The surface this antibody Fv covers is a patch of helices and connecting loops, where leucine, isoleucine and alanine lie among polar and positively charged side chains. It belongs to an XRE-family DNA-binding transcriptional regulator from an unclassified Prevotella, and the sequence may be just one domain of that protein. All structures and binding effects here are inferred by computation, not observed.

Target: MTDRDETRRRIGLRIAEIRAARKISQTQLAGLTGIKQGNISRIELGRYSVGLDTLETIARALGCTVDFVEAGE

Starting Fv: VH: EVQLVESGGGLIQPGGSLRLSCSASEFSFGKYLNTWVRQAPGKGLEWVSIINLLSGTNYADSVKGRFSISRDDSRNTLYLQMNSLRAEDTAVYYCARLVLTFDSSGRANPYLIWGQGTMVTVSS VL: QSALTQPPSASGSPGQSVTISCTGTRSDIGDLSHLSWYQQHPGKAPKLIISEGSIRASGVPARFSGSKSGNRASLTVSGLQTEDEADYYCSSINLSDRTIVFGTGTKVTVL

Structure prediction before any mutation:
Amino acid sequence: MTDRDETRRRIGLRIAEIRAARKISQTQLAGLTGIKQGNISRIELGRYSVGLDTLETIARALGCTVDFVEAGE
Amino acid sequence: EVQLVESGGGLIQPGGSLRLSCSASEFSFGKYLNTWVRQAPGKGLEWVSIINLLSGTNYADSVKGRFSISRDDSRNTLYLQMNSLRAEDTAVYYCARLVLTFDSSGRANPYLIWGQGTMVTVSS
Amino acid sequence: QSALTQPPSASGSPGQSVTISCTGTRSDIGDLSHLSWYQQHPGKAPKLIISEGSIRASGVPARFSGSKSGNRASLTVSGLQTEDEADYYCSSINLSDRTIVFGTGTKVTVL
Repeated sequence: MTDRDETRRRIGLRIAEIRAARKISQTQLAGLTGIKQGNISRIELGRYSVGLDTLETIARALGCTVDFVEAGE
Repeated sequence: EVQLVESGGGLIQPGGSLRLSCSASEFSFGKYLNTWVRQAPGKGLEWVSIINLLSGTNYADSVKGRFSISRDDSRNTLYLQMNSLRAEDTAVYYCARLVLTFDSSGRANPYLIWGQGTMVTVSS
Repeated sequence: QSALTQPPSASGSPGQSVTISCTGTRSDIGDLSHLSWYQQHPGKAPKLIISEGSIRASGVPARFSGSKSGNRASLTVSGLQTEDEADYYCSSINLSDRTIVFGTGTKVTVL
């Protein structure tokens, strides 16, 4: 469904933006997390549906937390 | 402030085994990369091993195949299993945590914080 | 990776400046990544002084400063005081490989 595809792309882009702000390369994020660099690339491009534990691991490496944002903000 | 406390050091014969433990004042080993660093008497600091967030490991060449780093997130404890010990393994062993902070421009700023060390003596 | 090279010792009188170098041993390795400096008093654990080549840790006096260019970094202690007598180690962290390299260490003596 397009809504799931859009969410994957949006979250993937957000991960890439935060990582770039930290000046952490994809290979460095792979070293920090233990996620293979190719999978990080696919996640950032929205080509991967990641489980919550993997998303939380990426968030920890980037100094972030995972949470819900209420709609209609 | 996080405090790291090592234990399990002592006197052991060459060829013996020993397991070091490290505990933290906060429950969060799984949130950080964790390392062991050693210092032989009168010598400099030598990195020994590291474990990352999903338990990927790396080791100094001098200990590969003999030492194994692990952690137990439910007990919030880091371990170093040391097998086939040699006289040159005699050192103070520090538990050290790789902390990642972010500077004013948002850049990652990694560095180590250290426990007080535990002494391992390998002697016949 | 090879150890980072530091002079084995440096000395100065109170109030003087001391500069400690830290140099990578291979030109083809490139920059000193995530370069930090640690102070170690006798019998104590190392303590962070400088991270990322130049960022002072919380509570570290402004007389400690660091710089980095290429494969060489420097730690300068200005206004040298007796409590600055310690061993100093630089360190490089490679996040991609999950490796850490320390310098050979410098003993600073206050005369």

Numbering runs sequentially along each chain. Binder residues are marked VH or VL, and all others are the target's. Each design is built from and compared with the current lead, initially the starting Fv.

## Design 1: VH 33, 100 and 102

What happens with VH L to V at position 33, L to E at 100 and F to Y at 102? VH L33 rests against target L32, VH L100 grazes I24, L32 and A61, and VH F102 lies on R22, L62 and G63.

Result: A large predicted loss, with no reliable model of the complex. Placing a charge beside nonpolar residues may be costly, but the substitutions cannot be separated.

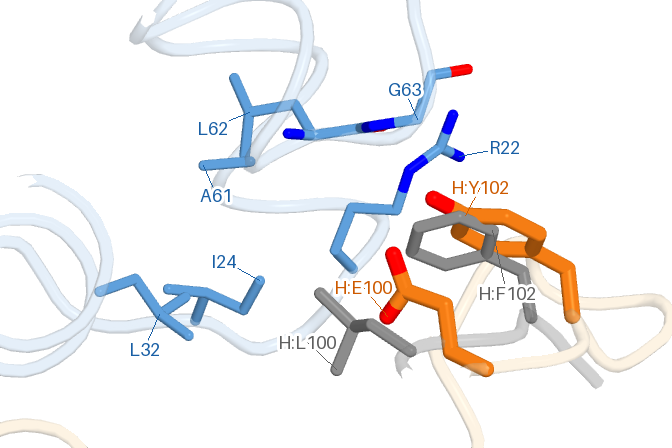
VH F102Y and L100E overlaid on the earlier pose near R22, L32 and L62, with old side chains gray, new ones orange and target residues blue. These views use one predicted model apiece and draw its polar contacts as dashes; the text counts only contacts that most of the models share.

## Design 2: VH 54, 100 and 106

How does the complex take VH L to I at positions 54 and 100, with G to Q at 106? VH L54 hydrogen-bonds backbone to backbone with target T33 and contacts T33, G34 and T57. VH L100 is only lightly engaged, and VH G106 skims A21 and R22.

Result: The calculation strongly disfavors the set and finds no dependable pose. Branching near the backbone or losing glycine's flexibility could distort a loop.

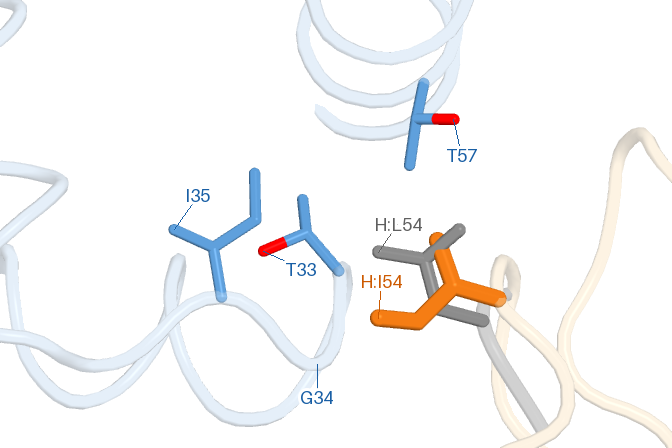
VH L54I beside target T33, G34, I35 and T57.

## Design 3: VL 97

What does VL D to E at position 97 do? This CDR-L3 aspartate has no lasting contact with the target.

Result: It is predicted to bind better and becomes the current lead. The glutamate makes no steady contact either, so contacts do not explain the gain.

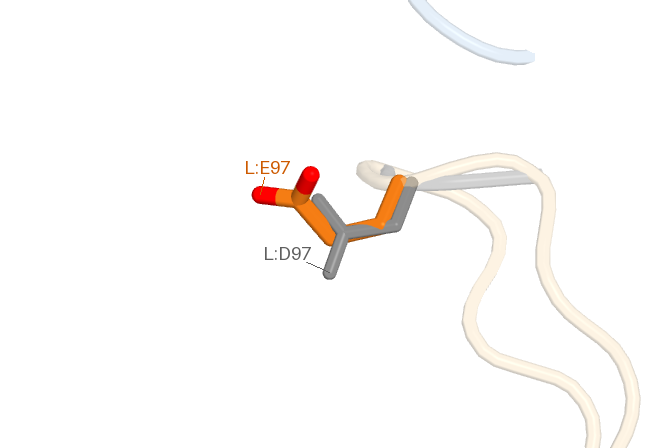
VL D97E, with no target residue near enough to draw.

## Design 4: VH 102 and 108, VL 98

What follows from VH F to Y at position 102, VH A to V at 108 and VL R to K at 98? VH F102 covers target R22, L62 and G63. VH A108 touches I24 and shares a backbone hydrogen bond with R22, while VL R98 leans on G31.

Result: The set is predicted to be harmless but no real help, and the lead stays. Those contacts persist, VH Y102 adds hydrogen bonds to the backbone of A61 and G63, and VH L100 settles against A61. Extra hydrogen bonds need not pay, since they often replace bonds to water.

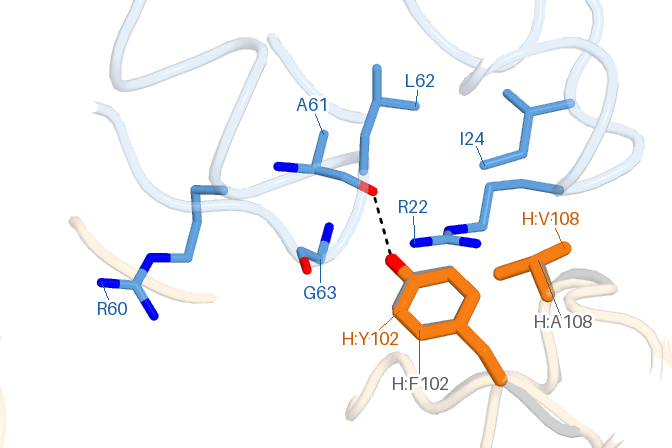
VH F102Y and A108V near target R22, I24, A61, L62 and G63.

## Design 5: VH 53 and VL 95

What about L to V at both VH position 53 and VL position 95? VH L53 bonds to target L32 through their backbones and nestles among L32, T33, T57 and A61. VL L95 meets Q28 and L32.

Result: The pair is predicted to destabilize the complex severely, leaving no trustworthy pose. Shorter side chains may leave gaps around L32, though either substitution could be responsible.

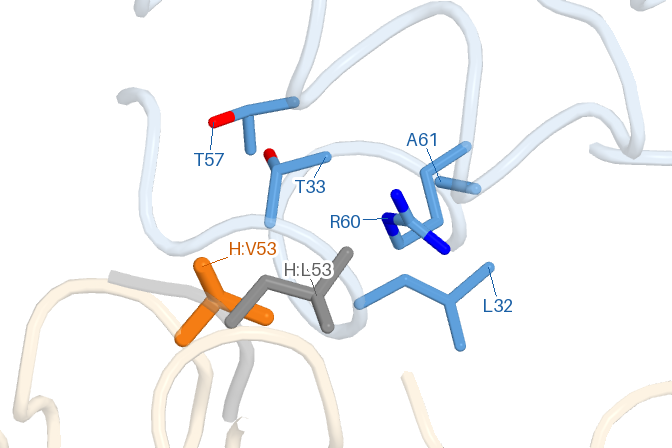
VH L53V among target L32, T33, T57 and A61.

## Design 6: VH 108

How does VH A to W at position 108 fare? The CDR-H3 alanine touches target I24 and hydrogen-bonds to R22, backbone to backbone.

Result: It is predicted to bind worse. Tryptophan contacts R22, I24 and L32 and bonds to the A61 backbone, but the bond from position 108 to R22 disappears, although VH G106 and R107 now engage that arginine. VH G30 loses its bond to R60, VH L53 leaves A61 and VL L95 leaves L32. The double ring probably crowds its neighbors.

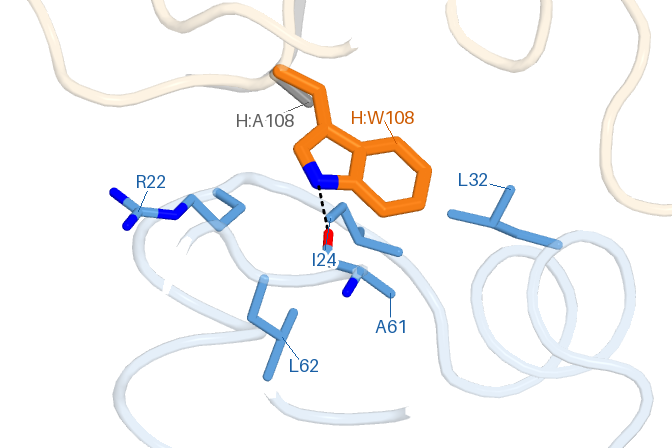
VH A108W near target R22, I24, L32 and A61.

## Design 7: VH 102 and 108

What comes of VH F to I at position 102 with A to E at 108? The phenylalanine spans target R22, L62 and G63, and the alanine sits against I24, bonded to the R22 backbone.

Result: This is predicted to be very harmful, and no credible pose emerges. Losing the flat ring and putting a charge against I24 are both plausible causes.

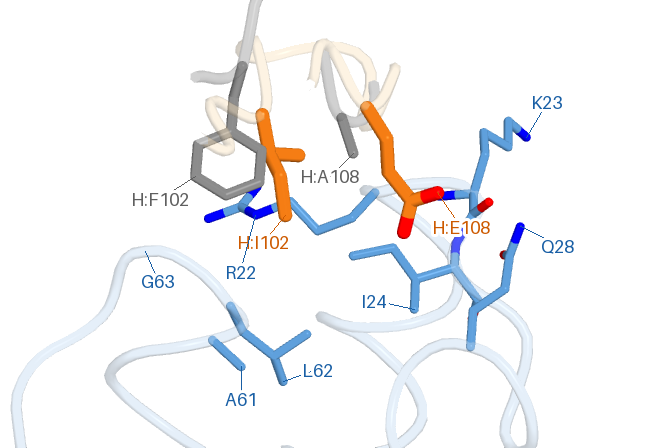
VH F102I and A108E overlaid on the earlier pose near target R22, I24 and L62.

## Design 8: VH 108 and VL 98

Where do VH A to F at position 108 and VL R to M at 98 take the design? VH A108 contacts target I24 and the R22 backbone, and VL R98 rests on G31.

Result: The pair is predicted to stabilize the complex, and both substitutions join the lead. VH F108 keeps the backbone bond and reaches L32 as well as I24. VL M98 still covers G31, while VL S96 lets go of Q28. A single ring may fill space that tryptophan overfills, but the methionine could also contribute.

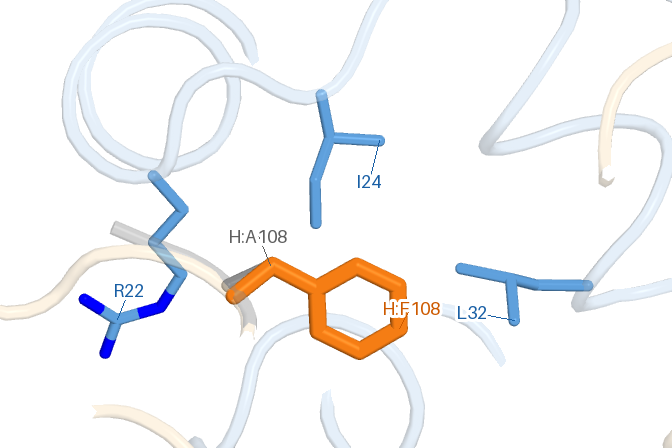
VH A108F beside target R22, I24 and L32.

## Design 9: VH 30, 52 and 109

What is the effect of VH G to Y at position 30, N to V at 52 and N to L at 109? VH N52 hydrogen-bonds to the backbone of target G31 and lies against L32. The other two have no steady contact in the current lead.

Result: The design is predicted to bind far worse. VH V52 only brushes G31 through G34, VH Y30 grazes R60, and VH L109 stays clear. VH L54 loses G34, VH R107 loses K23, and VH F108 loses its bond to R22. The missing asparagine amide is one suspect.

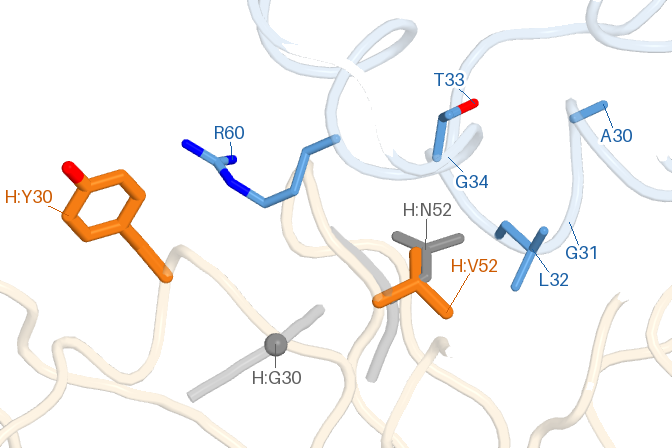
VH N52V and G30Y with target A30 through G34 and R60.

## Design 10: VH 100

What does VH L to H at position 100 change? The leucine makes only glancing contact with target L32 and A61.

Result: The calculation disfavors it. Histidine skims R60 and A61, and VH L53 loses its hold on A61. A polar ring may fit poorly beside this nonpolar cluster.

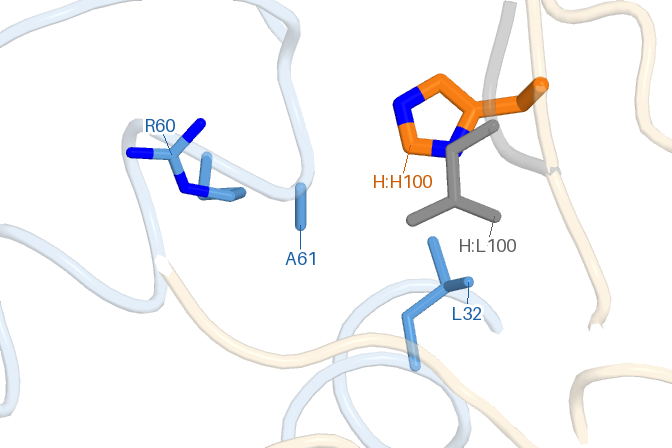
VH L100H near target L32, R60 and A61.

## Design 11: VH 31 and 52

How do VH K to V at position 31 and N to V at 52 behave together? The lysine lies along target R60, and the asparagine touches L32 and bonds to the G31 backbone.

Result: A predicted loss. VH V31 keeps R60, but VH V52 cannot make the bond to G31. VH L33 slips off L32, VH L54 leaves G34, and VL S96 loses its bond to T27. New contacts from VH G106 to R22 and VL M98 to L32 apparently do not compensate.

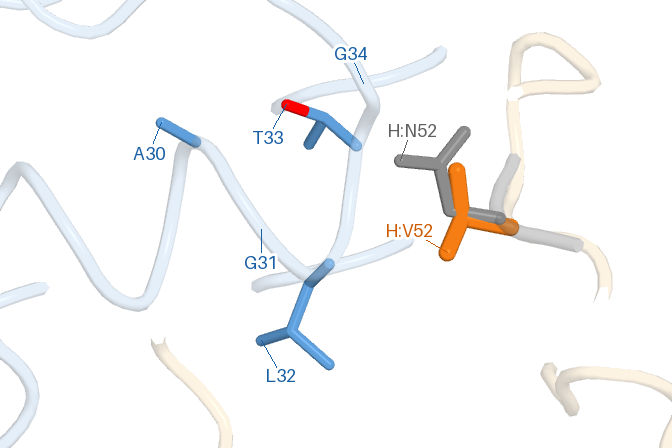
VH N52V beside target A30 through G34.

## Design 12: VH 54 and 102

What happens with VH L to M at position 54 and F to N at 102? VH L54 now contacts target T33, G34, I35 and T57, and VH F102 covers R22, L62 and G63.

Result: The pair is strongly disfavored by the calculation. Methionine retains everything but G34, including the backbone bond to T33, whereas asparagine keeps only R22. The backbone of VL L32 gains a bond to Q28. Uncovering L62 and G63 looks the likelier cause, though it is not isolated.

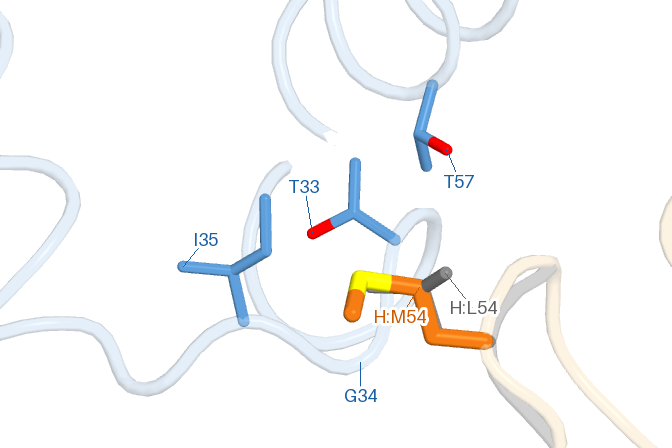
VH L54M against target T33, G34, I35 and T57.

## Design 13: VH 52

What does VH N to V at position 52 do alone? This CDR-H2 asparagine bonds to the backbone of target G31 and rests on L32.

Result: It is predicted to bind much worse. Valine barely reaches the target, VH L54 loses packing against T33 and G34, and VL S96 loses its bond to T27, although VH G106 bonds to R22. The amide probably anchors the loop, and its removal could account for designs 9 and 11.

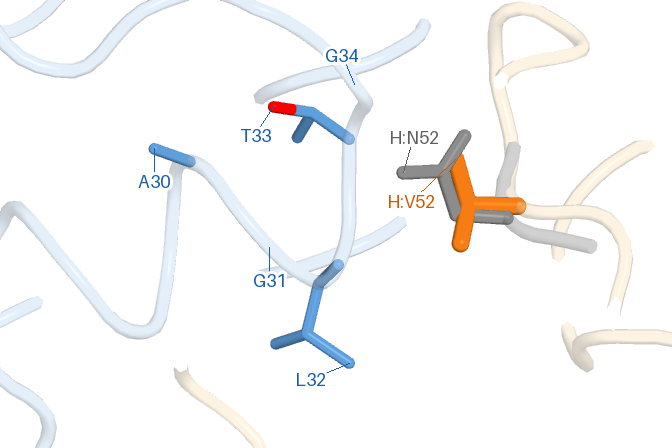
VH N52V next to target G31, L32, T33 and G34.

## Design 14: VH 54

How does the interface respond to VH L to N at position 54? The leucine bonds to the backbone of target T33 and fits against T33, G34, I35 and T57.

Result: The substitution is predicted to be harmful. Asparagine just brushes T33 and G34, the backbone bond is gone, and VH L53 also leaves T33. Nonpolar packing here seems to hold the two backbones together.

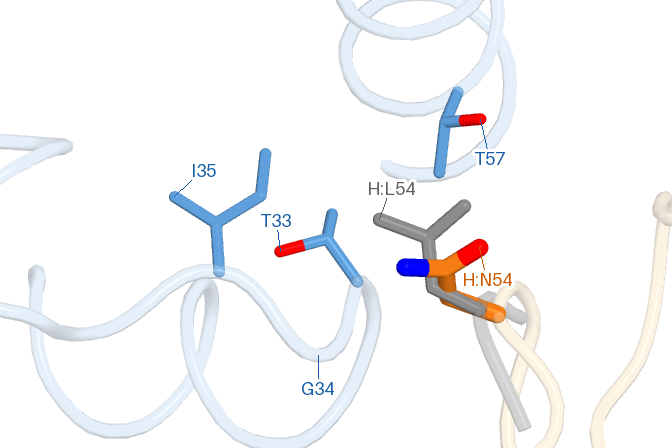
VH L54N with target T33, G34, I35 and T57.

## Design 15: VH 33 and 108

What about VH L to D at position 33 with F to L at 108? Both old side chains press on target L32, and VH F108 also contacts I24 and the R22 backbone.

Result: A steep predicted loss, without a convincing pose. Since alanine and valine are accommodated at 108, a charge against L32 is the stronger suspect, though untested alone.

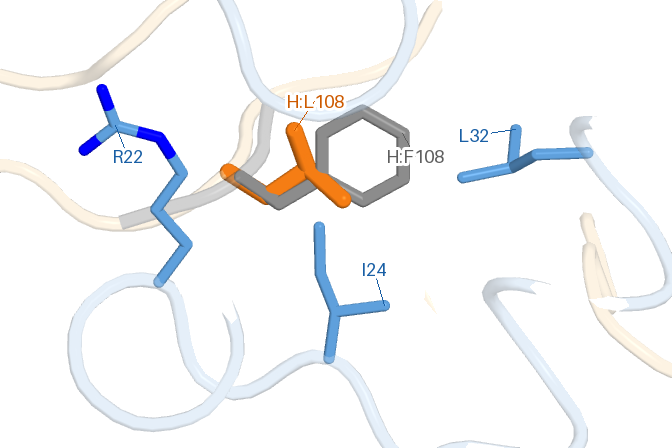
VH F108L overlaid on the earlier pose near target R22, I24 and L32.

## Design 16: VH 30

What does VH G to Y at position 30 do by itself? This CDR-H1 glycine has no consistent target contact in the current lead.

Result: Predicted binding is essentially unchanged, so the lead stands. Tyrosine only grazes target R60, and VH G106 gains a backbone bond to R22. The ring seems to find little to hold.

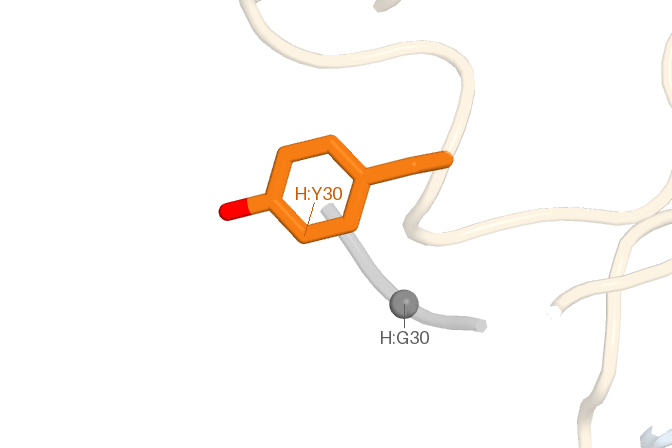
VH G30Y with the old binder overlaid on the new pose and no target residue near enough to draw.

## Design 17: VH 30, 31 and 100

How does VH G to Y at position 30 combine with K to V at 31 and L to I at 100? VH G30 is unengaged, VH K31 lies on target R60, and VH L100 grazes L32 and A61.

Result: The calculation favors the combination, which becomes the lead. VH Y30 now contacts R60, G63 and C64, bonding to R60 through its own backbone and also to the C64 backbone. VH V31 and I100 touch only lightly. VH G106 and R107 engage R22, and VL S96 regains its bond to Q28, while VL L95 leaves L32. Trimming the lysine may let the tyrosine settle, but no substitution can take sole credit.

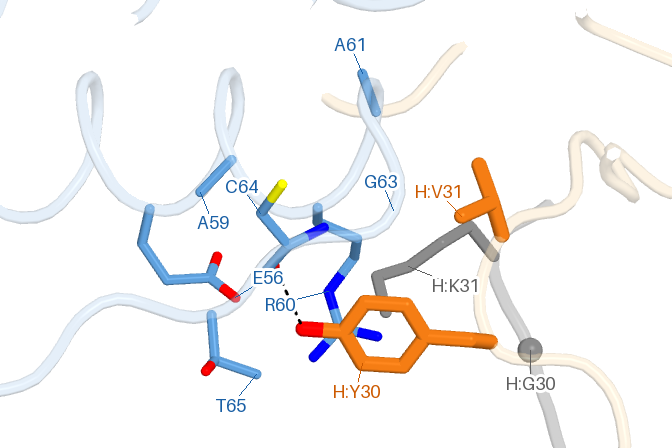
VH G30Y and K31V near target R60, A61, G63 and C64.

## What this target wants

Design 17 is the best overall and is predicted to bind far better than the start. It carries VH Y30, V31, I100 and F108, with VL E97 and M98.

Final Fv: VH: EVQLVESGGGLIQPGGSLRLSCSASEFSFYVYLNTWVRQAPGKGLEWVSIINLLSGTNYADSVKGRFSISRDDSRNTLYLQMNSLRAEDTAVYYCARLVITFDSSGRFNPYLIWGQGTMVTVSS VL: QSALTQPPSASGSPGQSVTISCTGTRSDIGDLSHLSWYQQHPGKAPKLIISEGSIRASGVPARFSGSKSGNRASLTVSGLQTEDEADYYCSSINLSEMTIVFGTGTKVTVL

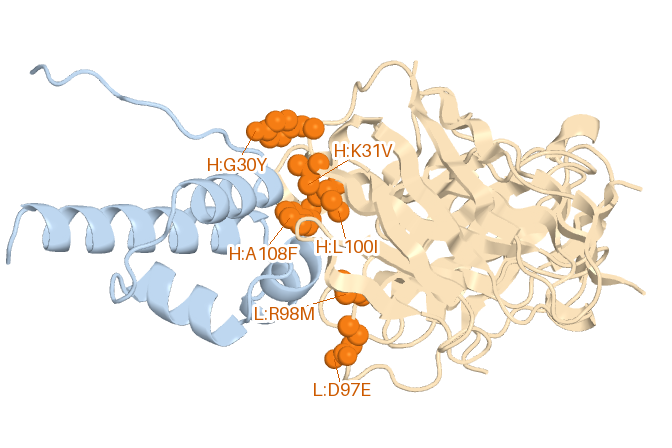
The final complex, with the target pale blue, the binder pale orange and side chains that differ from the start as orange spheres.

The predictions favor nonpolar cover around target L32, supplied by VH L33, L53 and F108, together with hydrogen bonds to the neighboring backbone. CDR-H2 carries much of this: asparagine at VH 52 bonds to G31, and leucines at VH 53 and 54 pair with L32 and T33.

Aromatic rings suit the flanks, with phenylalanine or tyrosine at VH 102 over L62 and G63, phenylalanine at VH 108 against I24, and tyrosine at VH 30 when accompanied by VH V31 and I100. VL H34, L95 and S96 attend to T27 and Q28 and VL M98 covers G31, while VL E97 is favored for reasons the contacts leave open.

The clearest things to avoid, by these predictions, are valine at VH 52, asparagine at VH 54, histidine at VH 100 and tryptophan at VH 108. Acidic residues facing the nonpolar patch, shortened leucines and non-aromatic residues at VH 102 also look risky, although that evidence comes only from combined substitutions.